Mutations in a nanobody designed against a YlbF family regulator

The target is a YlbF family regulator from Erysipelotrichia, possibly a single domain of the protein. The site lies on its helices and mixes aromatic, aliphatic and charged side chains. All structures here are predictions, and changes in binding come from a computer model's assessment of them, not from measurement.

Target sequence: MDKSVYVLAMELKQFLKEDCRLQLLDKLEIAMNQNAEVMALAYQKDIAVMEYSTTLNHFPNDAEVTVKARQQLFQKKKALDEHPLVRQYLSAYSEVRDLYFTISKILFGDLSFKMKEHP

Starting nanobody (VHH): QVQLVESGGGVVQPGRSLRLSCAASGSISIIDEMGWYRQAPGKQRELVASIGVLEGKKNYADSVKGRFTISRDNSKNTMYLQMNSLKPEDTAVYYCYAETFGGFGVSRPGDNDYWGQGTQVTVSS

Predicted structure:
């Protein structure tokens, strides 16, 4: 008796909906998006990313302007990451990342033919 | 969009060395952290080493401290893992990993993560 690949995919989807790691991550994501302090820190970090990316397009990695932009981004990211709610989210994120890797390995790592999709 | 290509895996005797490489291409200016994970048969995947792009902070699993060294060459957008004093316990598929900066707000897992296909490292006599 062979289940279709679509039935198996739907069963996996249902399992993931009930996974406590994913449910915790969802709750923390909602909490962060409703927290004005976190959102302001995230905005400041995003601006610093754009400034750093622009600088890298015009200057070498070791140029003074590039080093200063990198230092600014580091400080903004540090401020965001150290917020208590963000720390909880990042911990939960790491566990879900490990889960997604495991699922991907199971689905694609043991296929008898390999997809030649890279150059 | 970030593409990751691993190289340098192989079969070696205990006590020997290997150097893994992970070349990044595409939107590399948005990479925040890079690293290596490994997965041995019958075991969960574990972090081996990581390096922050912004500050160069390196992290190592306890099992590889003193033997493995992670480094990065910004001019080639390439990360390396120098694996010295290899043991049979190091036998695994090694995966290159990159995490990018999120957009406005906080992104869900998988939105900012990129993975290579893995390279086999086998340590046996």
């Amino acid at each position: 008796m062979d289940k279709s690949v679509y039935v198996l995919a739907m069963e996996l989807k249902q399992f993931l909906k009930e996974d406590c790691r994913l449910q915790l991550l969802d709750k923390l994501e909602i909490a962060m998006n409703q927290n004005a302090e976190v959102m302001a820190l995230a905005y400041q970090k995003d601006i610093a990313v754009m400034e750093y990316s622009t600088t890298l397009n015009h200057f070498p990695n070791d140029a003074e302007v590039t080093v200063k932009a990198r230092q600014q981004l580091f400080q903004k990211k540090k401020a965001l990451d150290e917020h208590p709610l963000v720390r909880q989210y990042l911990s939960a994120y790491s566990e879900v990342r490990d889960l997604y890797f495991t699922i991907s390995k199971i689905l694609f790592g043991d296929l008898s033919f390999k997809m030649k999709e890279h150059p | 969009q970030v593409q990751l290509v691993e190289s340098g895996g192989g079969v070696v005797q205990p006590g020997r060395s290997l150097r893994l490489s992970c070349a990044a291409s595409g939107s590399i200016s948005i990479i925040d952290e890079m690293g290596w994970y490994r997965q041995a048969p019958g075991k969960q995947r574990e972090l081996v080493a990581s390096i922050g792009v912004l500050e160069g902070k390196k992290n190592y699993a306890d099992s590889v401290k003193g033997r493995f060294t992670i480094s990065r060459d910004n001019s080639k957008n390439t990360m390396y893992l120098q694996m010295n004093s290899l043991k049979p316990e190091d036998t695994a598929v090694y995966y290159c990993y990159a995490e990018t900066f999120g957009g406005f707000g906080v992104s869900r897992p998988g939105d900012n993560d990129y993975w290579g296909q893995g390279t086999q490292v086998t340590v046996s006599s």

Residues are numbered sequentially along each chain, without an antibody numbering scheme. Target residues are labelled as such, and all others belong to the nanobody. Each step mutates the running best, initially the starting design, and is compared with it.

Step 1. With aspartate in place of Ser29 (CDR1), serine in place of Gly102 and methionine in place of Arg108 (both CDR3), the design ranks worse. The original residues make only glancing contacts, Ser29 near target Tyr52, Gly102 near target Lys45 and Arg108 near target Tyr89. The variant cannot be placed reliably, and such light contacts do not explain the decline.

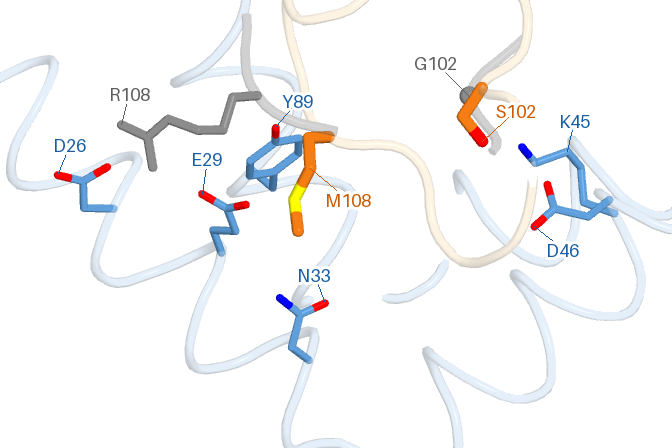
Met108 and Ser102 overlaid on the earlier pose near target Glu29, Lys45 and Tyr89, with old side chains gray, new ones orange and target residues blue. Only one of the repeated predictions is pictured each time, with dashes for its possible hydrogen bonds; the description keeps to bonds found in a majority of the models.

Step 2. Threonine in place of Tyr97 and tyrosine in place of Phe101, both in CDR3, give a poorer predicted binder. Tyr97 only grazes target Arg97, whereas Phe101 rests against target Val49, Leu73 and Lys77. An added hydroxyl may suit that largely nonpolar patch badly, but the new pose is uncertain and either mutation could be responsible.

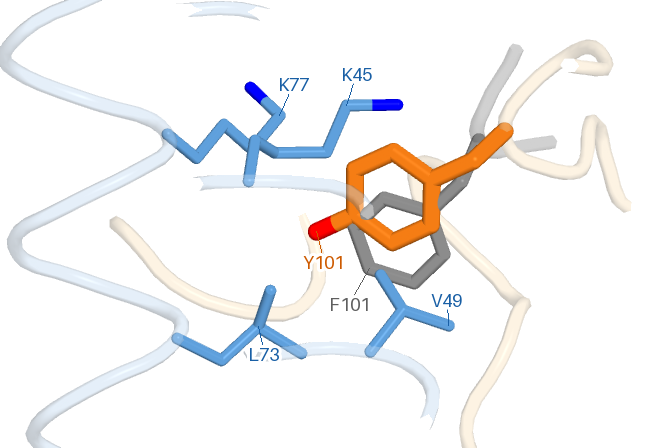
Tyrosine in place of Phe101, with target Val49, Leu73 and Lys77.

Step 3. CDR3 receives glutamate in place of Gly102, tryptophan in place of Gly105 and methionine in place of Pro109, and predicted affinity is lower. The glycines lie at the fringe of the interface, while Pro109 nestles against target Leu25, Tyr93, Val96 and Tyr100. No dependable pose emerges. Losing proline's rigid ring may loosen the loop there.

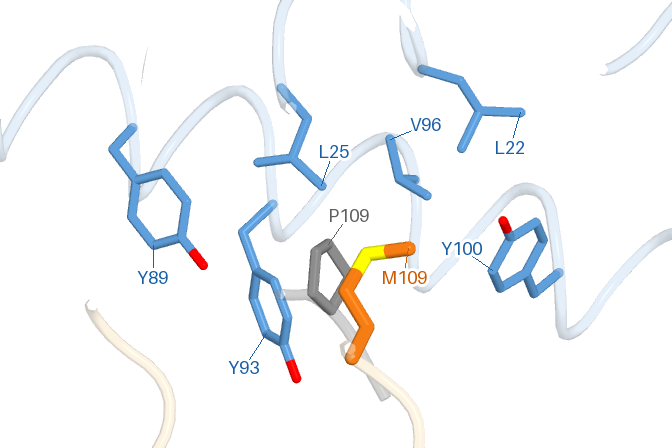
Methionine in place of Pro109, with target Leu25, Tyr93, Val96 and Tyr100.

Step 4. With leucine in place of Gly52 (CDR2) and leucine in place of Gly103 (CDR3), the design ranks better. Gly103 only brushes target Lys45, but Leu103 lies against target Asp46. Position 52 has no stable target contact before or after. The pose shifts, bringing Ile30 against target Ser53 and Pro109 against target Arg97, and the Arg108 backbone gains a hydrogen bond to target Tyr93. Extra buried surface or a less flexible loop may help, though neither leucine is tested alone. Both are carried forward in the new running best.

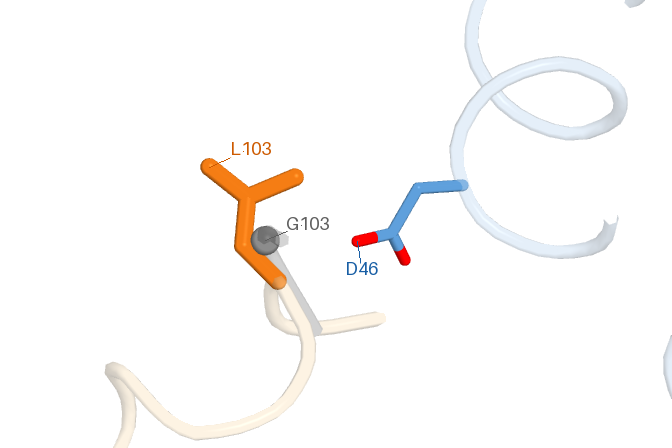
Leucine in place of Gly103, with target Asp46.

Step 5. Tryptophan in place of Asp32 (CDR1), with tyrosine in place of Arg108 and glutamine in place of Asp113 (both CDR3), makes a far poorer predicted binder. In the running best, Asp32 skims target Lys77, Arg108 hydrogen bonds to target Tyr93 and Tyr100, and Asp113 forms a salt bridge with target Arg97. Three charges disappear together and the resulting pose is unreliable, so the cause is unresolved.

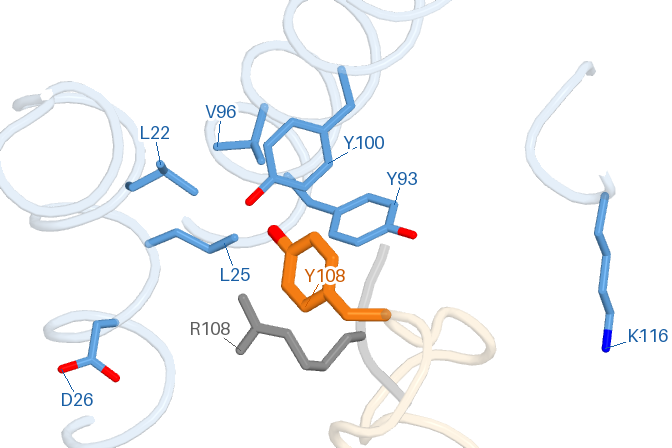
Tyrosine in place of Arg108, with target Leu25, Tyr93 and Tyr100.

Step 6. The mutations are tyrosine in place of Leu54 (CDR2), histidine in place of Phe101 and arginine in place of Tyr114 (both CDR3), and the variant ranks far worse. Leu54 and Phe101 share target Leu73, with Leu54 also covering target Phe74. Tyr114 has no lasting contact. The variant's placement is unclear, but more polar rings plausibly match this greasy surface less well.

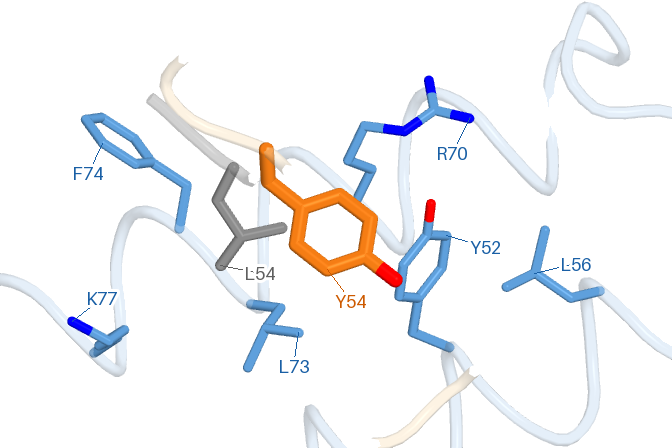
Tyrosine in place of Leu54, overlaid on the earlier pose beside target Leu73 and Phe74.

Step 7. Predicted affinity is much lower with leucine in place of Phe104 and glycine in place of Asp111, both in CDR3. Phe104 sits among target Met32, Val38, Met39 and Ala42, and its backbone hydrogen bonds to target Asp46. Asp111 makes no consistent contact. The model finds no convincing pose. Leucine may underfill the hydrophobic patch, or glycine may slacken the loop.

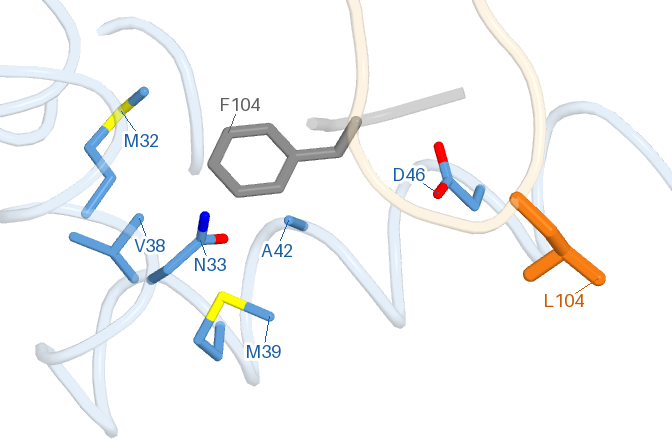
Leucine in place of Phe104, overlaid on the earlier pose beside target Met32, Val38, Met39 and Ala42.

Step 8. Leucine in place of Pro109 and asparagine in place of Gly110, neighbours in CDR3, rank far worse. Pro109 contacts target Leu25, Tyr93, Val96, Arg97 and Tyr100, while Gly110 hardly reaches target Tyr93. The new contacts cannot be established. Since leucine is also nonpolar, the shape of this proline–glycine segment may matter beyond its hydrophobicity.

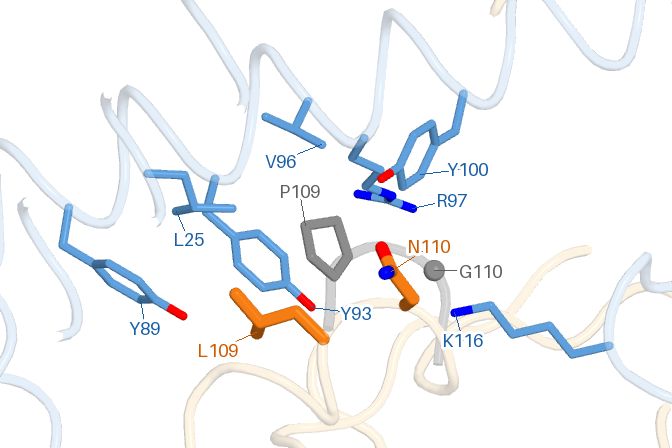
Leu109 and Asn110 overlaid on the earlier pose near target Leu25, Tyr93 and Tyr100.

Step 9. A much poorer predicted binder results from methionine in place of Tyr97 and aspartate in place of Glu99, both in CDR3. Tyr97 lightly touches target Arg97, and Glu99 forms a salt bridge with it. Aspartate keeps the charge but is one methylene shorter and may not reach, although the pose is too uncertain to confirm this.

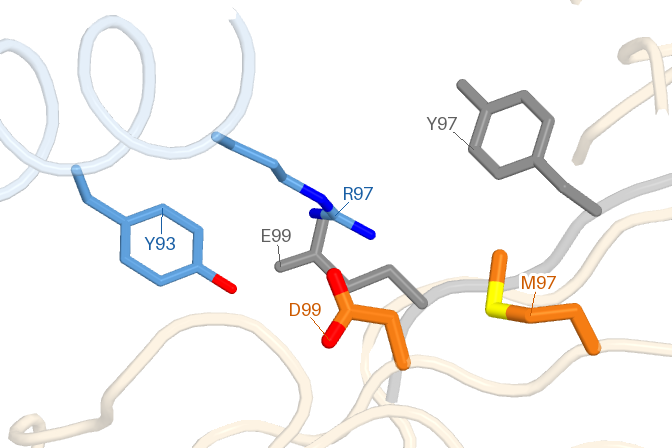
Asp99 and Met97, with target Tyr93 and Arg97.

Step 10. Valine in place of Ile28 (CDR1), plus tryptophan in place of Phe101 and glutamine in place of Gly102 (both CDR3), lowers predicted affinity sharply. Ile28 is marginal, just meeting target Ser53, and the Gly102 backbone hydrogen bonds to target Lys45. The variant has no trustworthy pose. Tryptophan may be too large for the space Phe101 occupies between target Val49, Leu73 and Lys77.

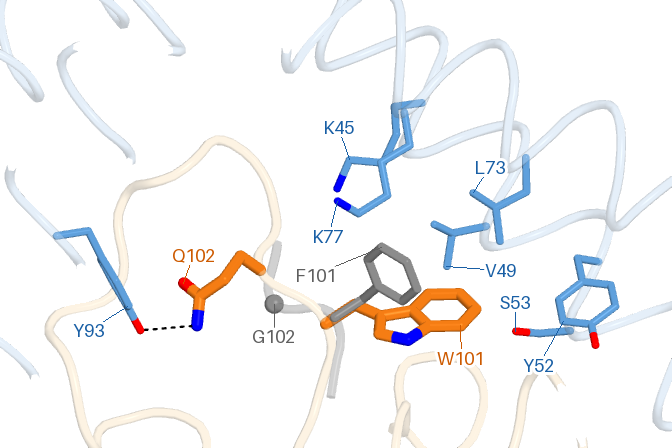
Trp101 and Gln102, with target Lys45, Val49, Leu73 and Lys77.

Step 11. The design ranks worse with arginine in place of Tyr97, glutamine in place of Gly110 and threonine in place of Asp111, all in CDR3. None of the original residues makes a firm target contact, and the variant's position is undetermined. Repulsion between the new arginine and target Arg97 is one possible explanation.

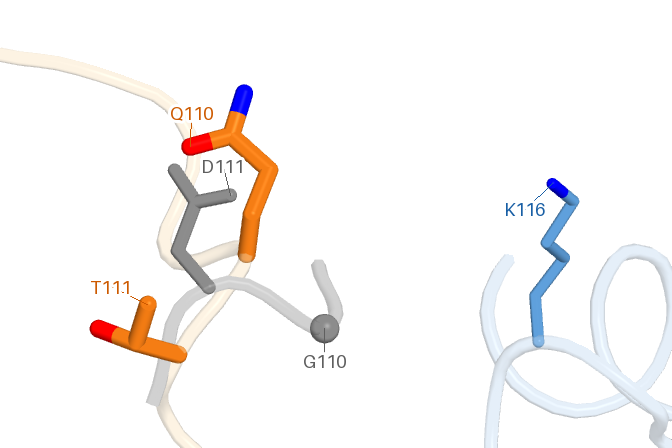
Thr111 and Gln110, with target Lys116.

Step 12. Leucine in place of Ile30 (CDR1) and tryptophan in place of Pro109 (CDR3) yield lower predicted affinity. Ile30 lies along target Val49, Tyr52 and Ser53, and Pro109 fits against the patch around target Leu25 and Tyr93. No clear pose is obtained. Loss of β-branching at position 30 or added bulk at 109 could disturb the fit.

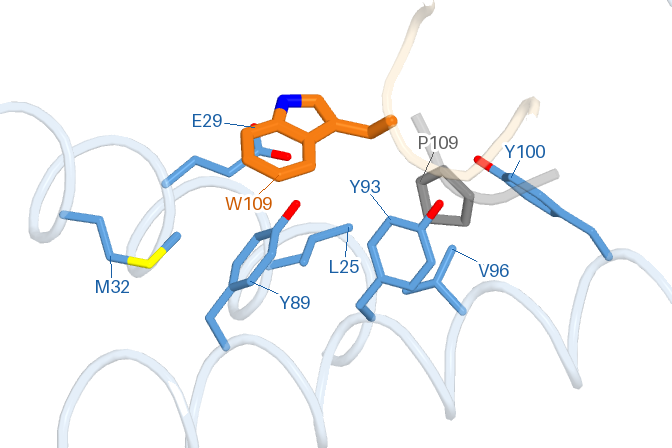
Tryptophan in place of Pro109, overlaid on the earlier pose beside target Leu25, Tyr93 and Tyr100.

Step 13. With arginine in place of Glu55 (CDR2), serine in place of Gly102 and threonine in place of Arg108 (both CDR3), the ranking is far worse. Glu55 leans on target Phe74, Gly102 hydrogen bonds to target Lys45, and Arg108 does so to target Tyr93 and Tyr100. The new arrangement is uncertain, but a positive charge may be unwelcome near target Lys77 and Lys78.

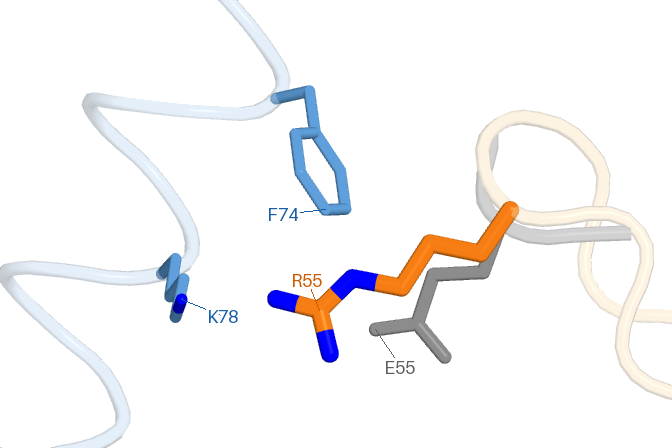
Arginine in place of Glu55, overlaid on the earlier pose beside target Phe74 and Lys78.

Step 14. Arginine in place of Phe101 and proline in place of Asn112, both in CDR3, produce a far poorer predicted binder. Asn112 scarcely meets target Tyr93, and the variant lacks a credible pose. Arginine would bring charge to target Val49 and Leu73, beside target Lys77, and proline could distort the loop. Together with steps 2, 6 and 10, this suggests a preference for phenylalanine at 101.

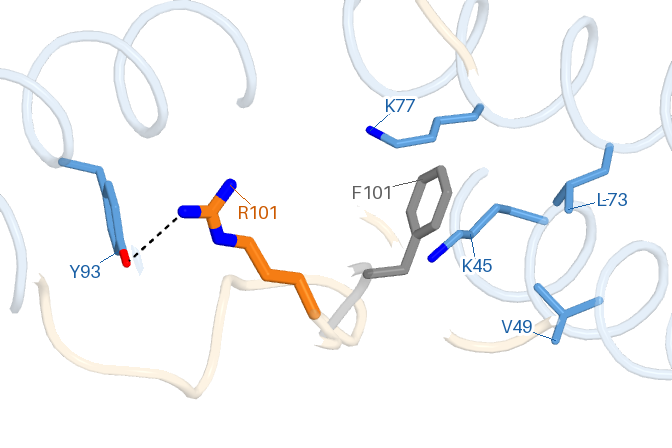
Arginine in place of Phe101, with target Val49, Leu73 and Lys77.

Step 15. Phenylalanine in place of Asp32 (CDR1), phenylalanine in place of Leu54 (CDR2) and isoleucine in place of Asp113 (CDR3) rank worse. These mutations remove the acids near target Lys77 and Arg97 and enlarge the residue facing target Leu73 and Phe74. Added hydrophobicity alone appears insufficient, but with the pose in doubt no single mutation can be blamed.

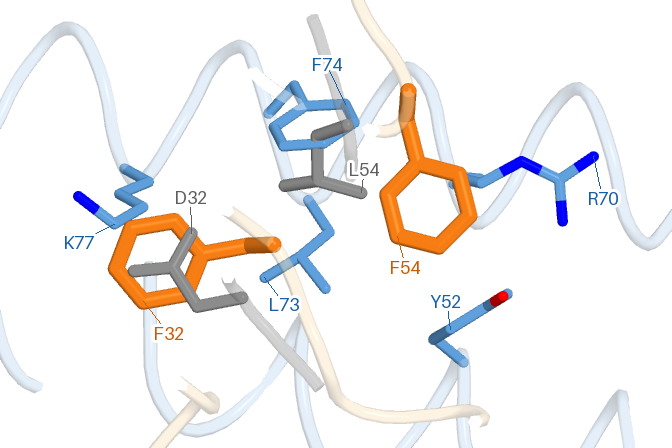
Phe54 and Phe32, with target Leu73, Phe74 and Lys77.

Step 16. Predicted affinity is far higher with valine in place of Ile30 (CDR1), arginine in place of Gly102 and leucine in place of Asp113 (both CDR3). Val30 keeps target Tyr52 and Ser53 but gives up target Val49. Arg102 retains the backbone hydrogen bond to target Lys45 and adds a salt bridge to target Glu29 and a hydrogen bond to target Tyr89. Its length and positive charge plausibly supply what serine, glutamate and glutamine could not. Leu113 trades a salt bridge with target Arg97 for nonpolar contact with that residue and target Tyr100.

As the pose shifts, Glu33 pairs with target Arg97, perhaps compensating for Asp113, and framework Tyr37 settles against target Arg97 and Asp98. Phe104 leaves target Val38, Pro109 leaves target Val96, and the Arg108 backbone loses its bond to target Tyr93. The gain belongs to the three mutations jointly, and all enter the running best.

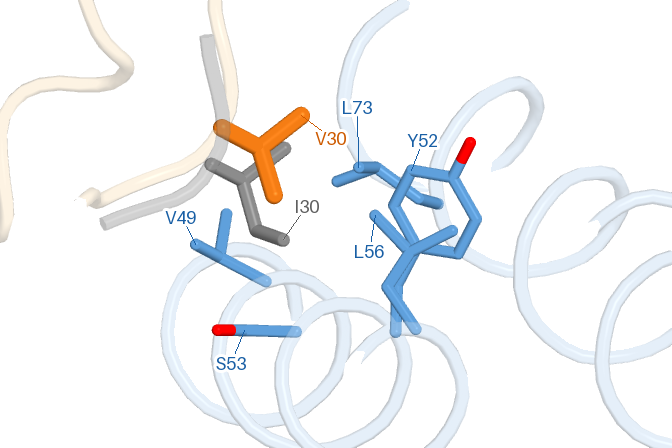
Valine in place of Ile30, with target Val49, Tyr52 and Ser53.

Step 17. Tyrosine in place of Arg102 and valine in place of Leu103, both in CDR3, give a poorer predicted binder. Tyr102 hydrogen bonds to target Glu29 and Lys45, but the salt bridge and the bond to target Tyr89 are gone. Leu103 covers target Asp46 and Val49, whereas Val103 only grazes target Lys45 and Asp46. Elsewhere, Phe104 gains target Leu80, Leu54 loses target Arg70, and Glu55 loses both a salt bridge to target Lys77 and an unfavourable approach to target Asp81. Charge at 102 and reach at 103 may both matter.

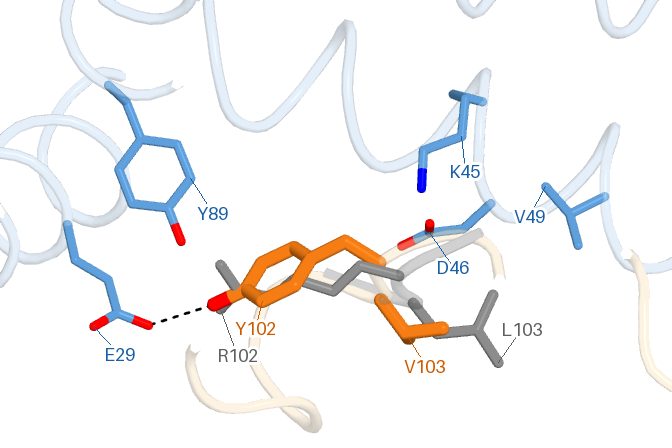
Tyr102 and Val103, with target Glu29, Lys45, Asp46 and Tyr89.

Step 18. With glycine in place of Val30 (CDR1), isoleucine in place of Leu54 (CDR2) and glycine in place of Pro109 (CDR3), the design ranks worse. Ile54 keeps target Arg70, Leu73 and Phe74 and adds target Tyr52. Neither glycine holds a stable contact, so position 30 releases target Tyr52 and Ser53, and position 109 releases target Leu25, Tyr89 and Tyr93. That lost packing is the likeliest cause.

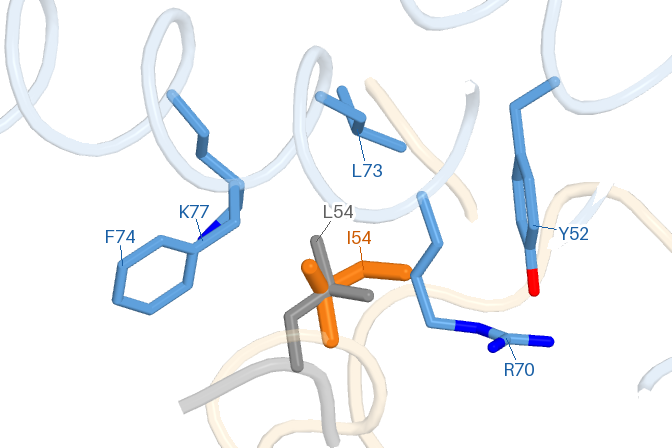
Isoleucine in place of Leu54, with target Tyr52, Arg70, Leu73 and Phe74.

The best design overall comes from step 16 and carries Val30, Leu52, Arg102, Leu103 and Leu113. It ranks far better than the start, and its predicted interface is moderately confident.

Final sequence: QVQLVESGGGVVQPGRSLRLSCAASGSISVIDEMGWYRQAPGKQRELVASILVLEGKKNYADSVKGRFTISRDNSKNTMYLQMNSLKPEDTAVYYCYAETFRLFGVSRPGDNLYWGQGTQVTVSS

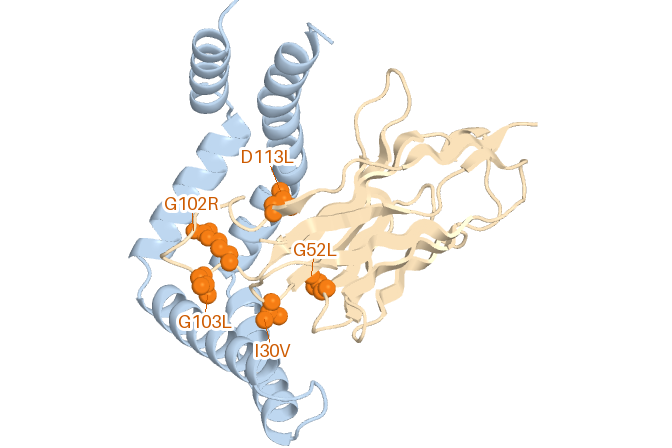
The final complex, with the target pale blue, the nanobody pale orange and side chains that differ from the start as orange spheres.

The predictions favor well-fitted nonpolar side chains supported by complementary charges, although every step combines mutations and single-position preferences remain inferences. Phe101 and Leu54 cover the surface around target Leu73, Phe104 meets target Ala42, and Pro109 fits against target Leu25, Tyr89 and Tyr93. A β-branched residue at 30 suits target Tyr52 and Ser53, and leucine at 103 reaches target Asp46 and Val49. A long, positive side chain at 102 serves target Glu29 and Tyr89. Target Arg97 takes the acids Glu33 and Glu99, with Tyr37, Tyr97, Leu113 and Trp115 packed around it, while target Lys77 pairs with Asp32 and Glu55. Framework Arg45, Tyr95 and Trp115, unchanged throughout, cover target Phe101.

The predictions argue against replacing the nanobody's Phe101 or Pro109, placing aromatic rings at 32 or 54, shortening the side chains at 99, 103 or 104, reducing position 30 to glycine, and bringing positive charge close to target Lys77 or Arg97.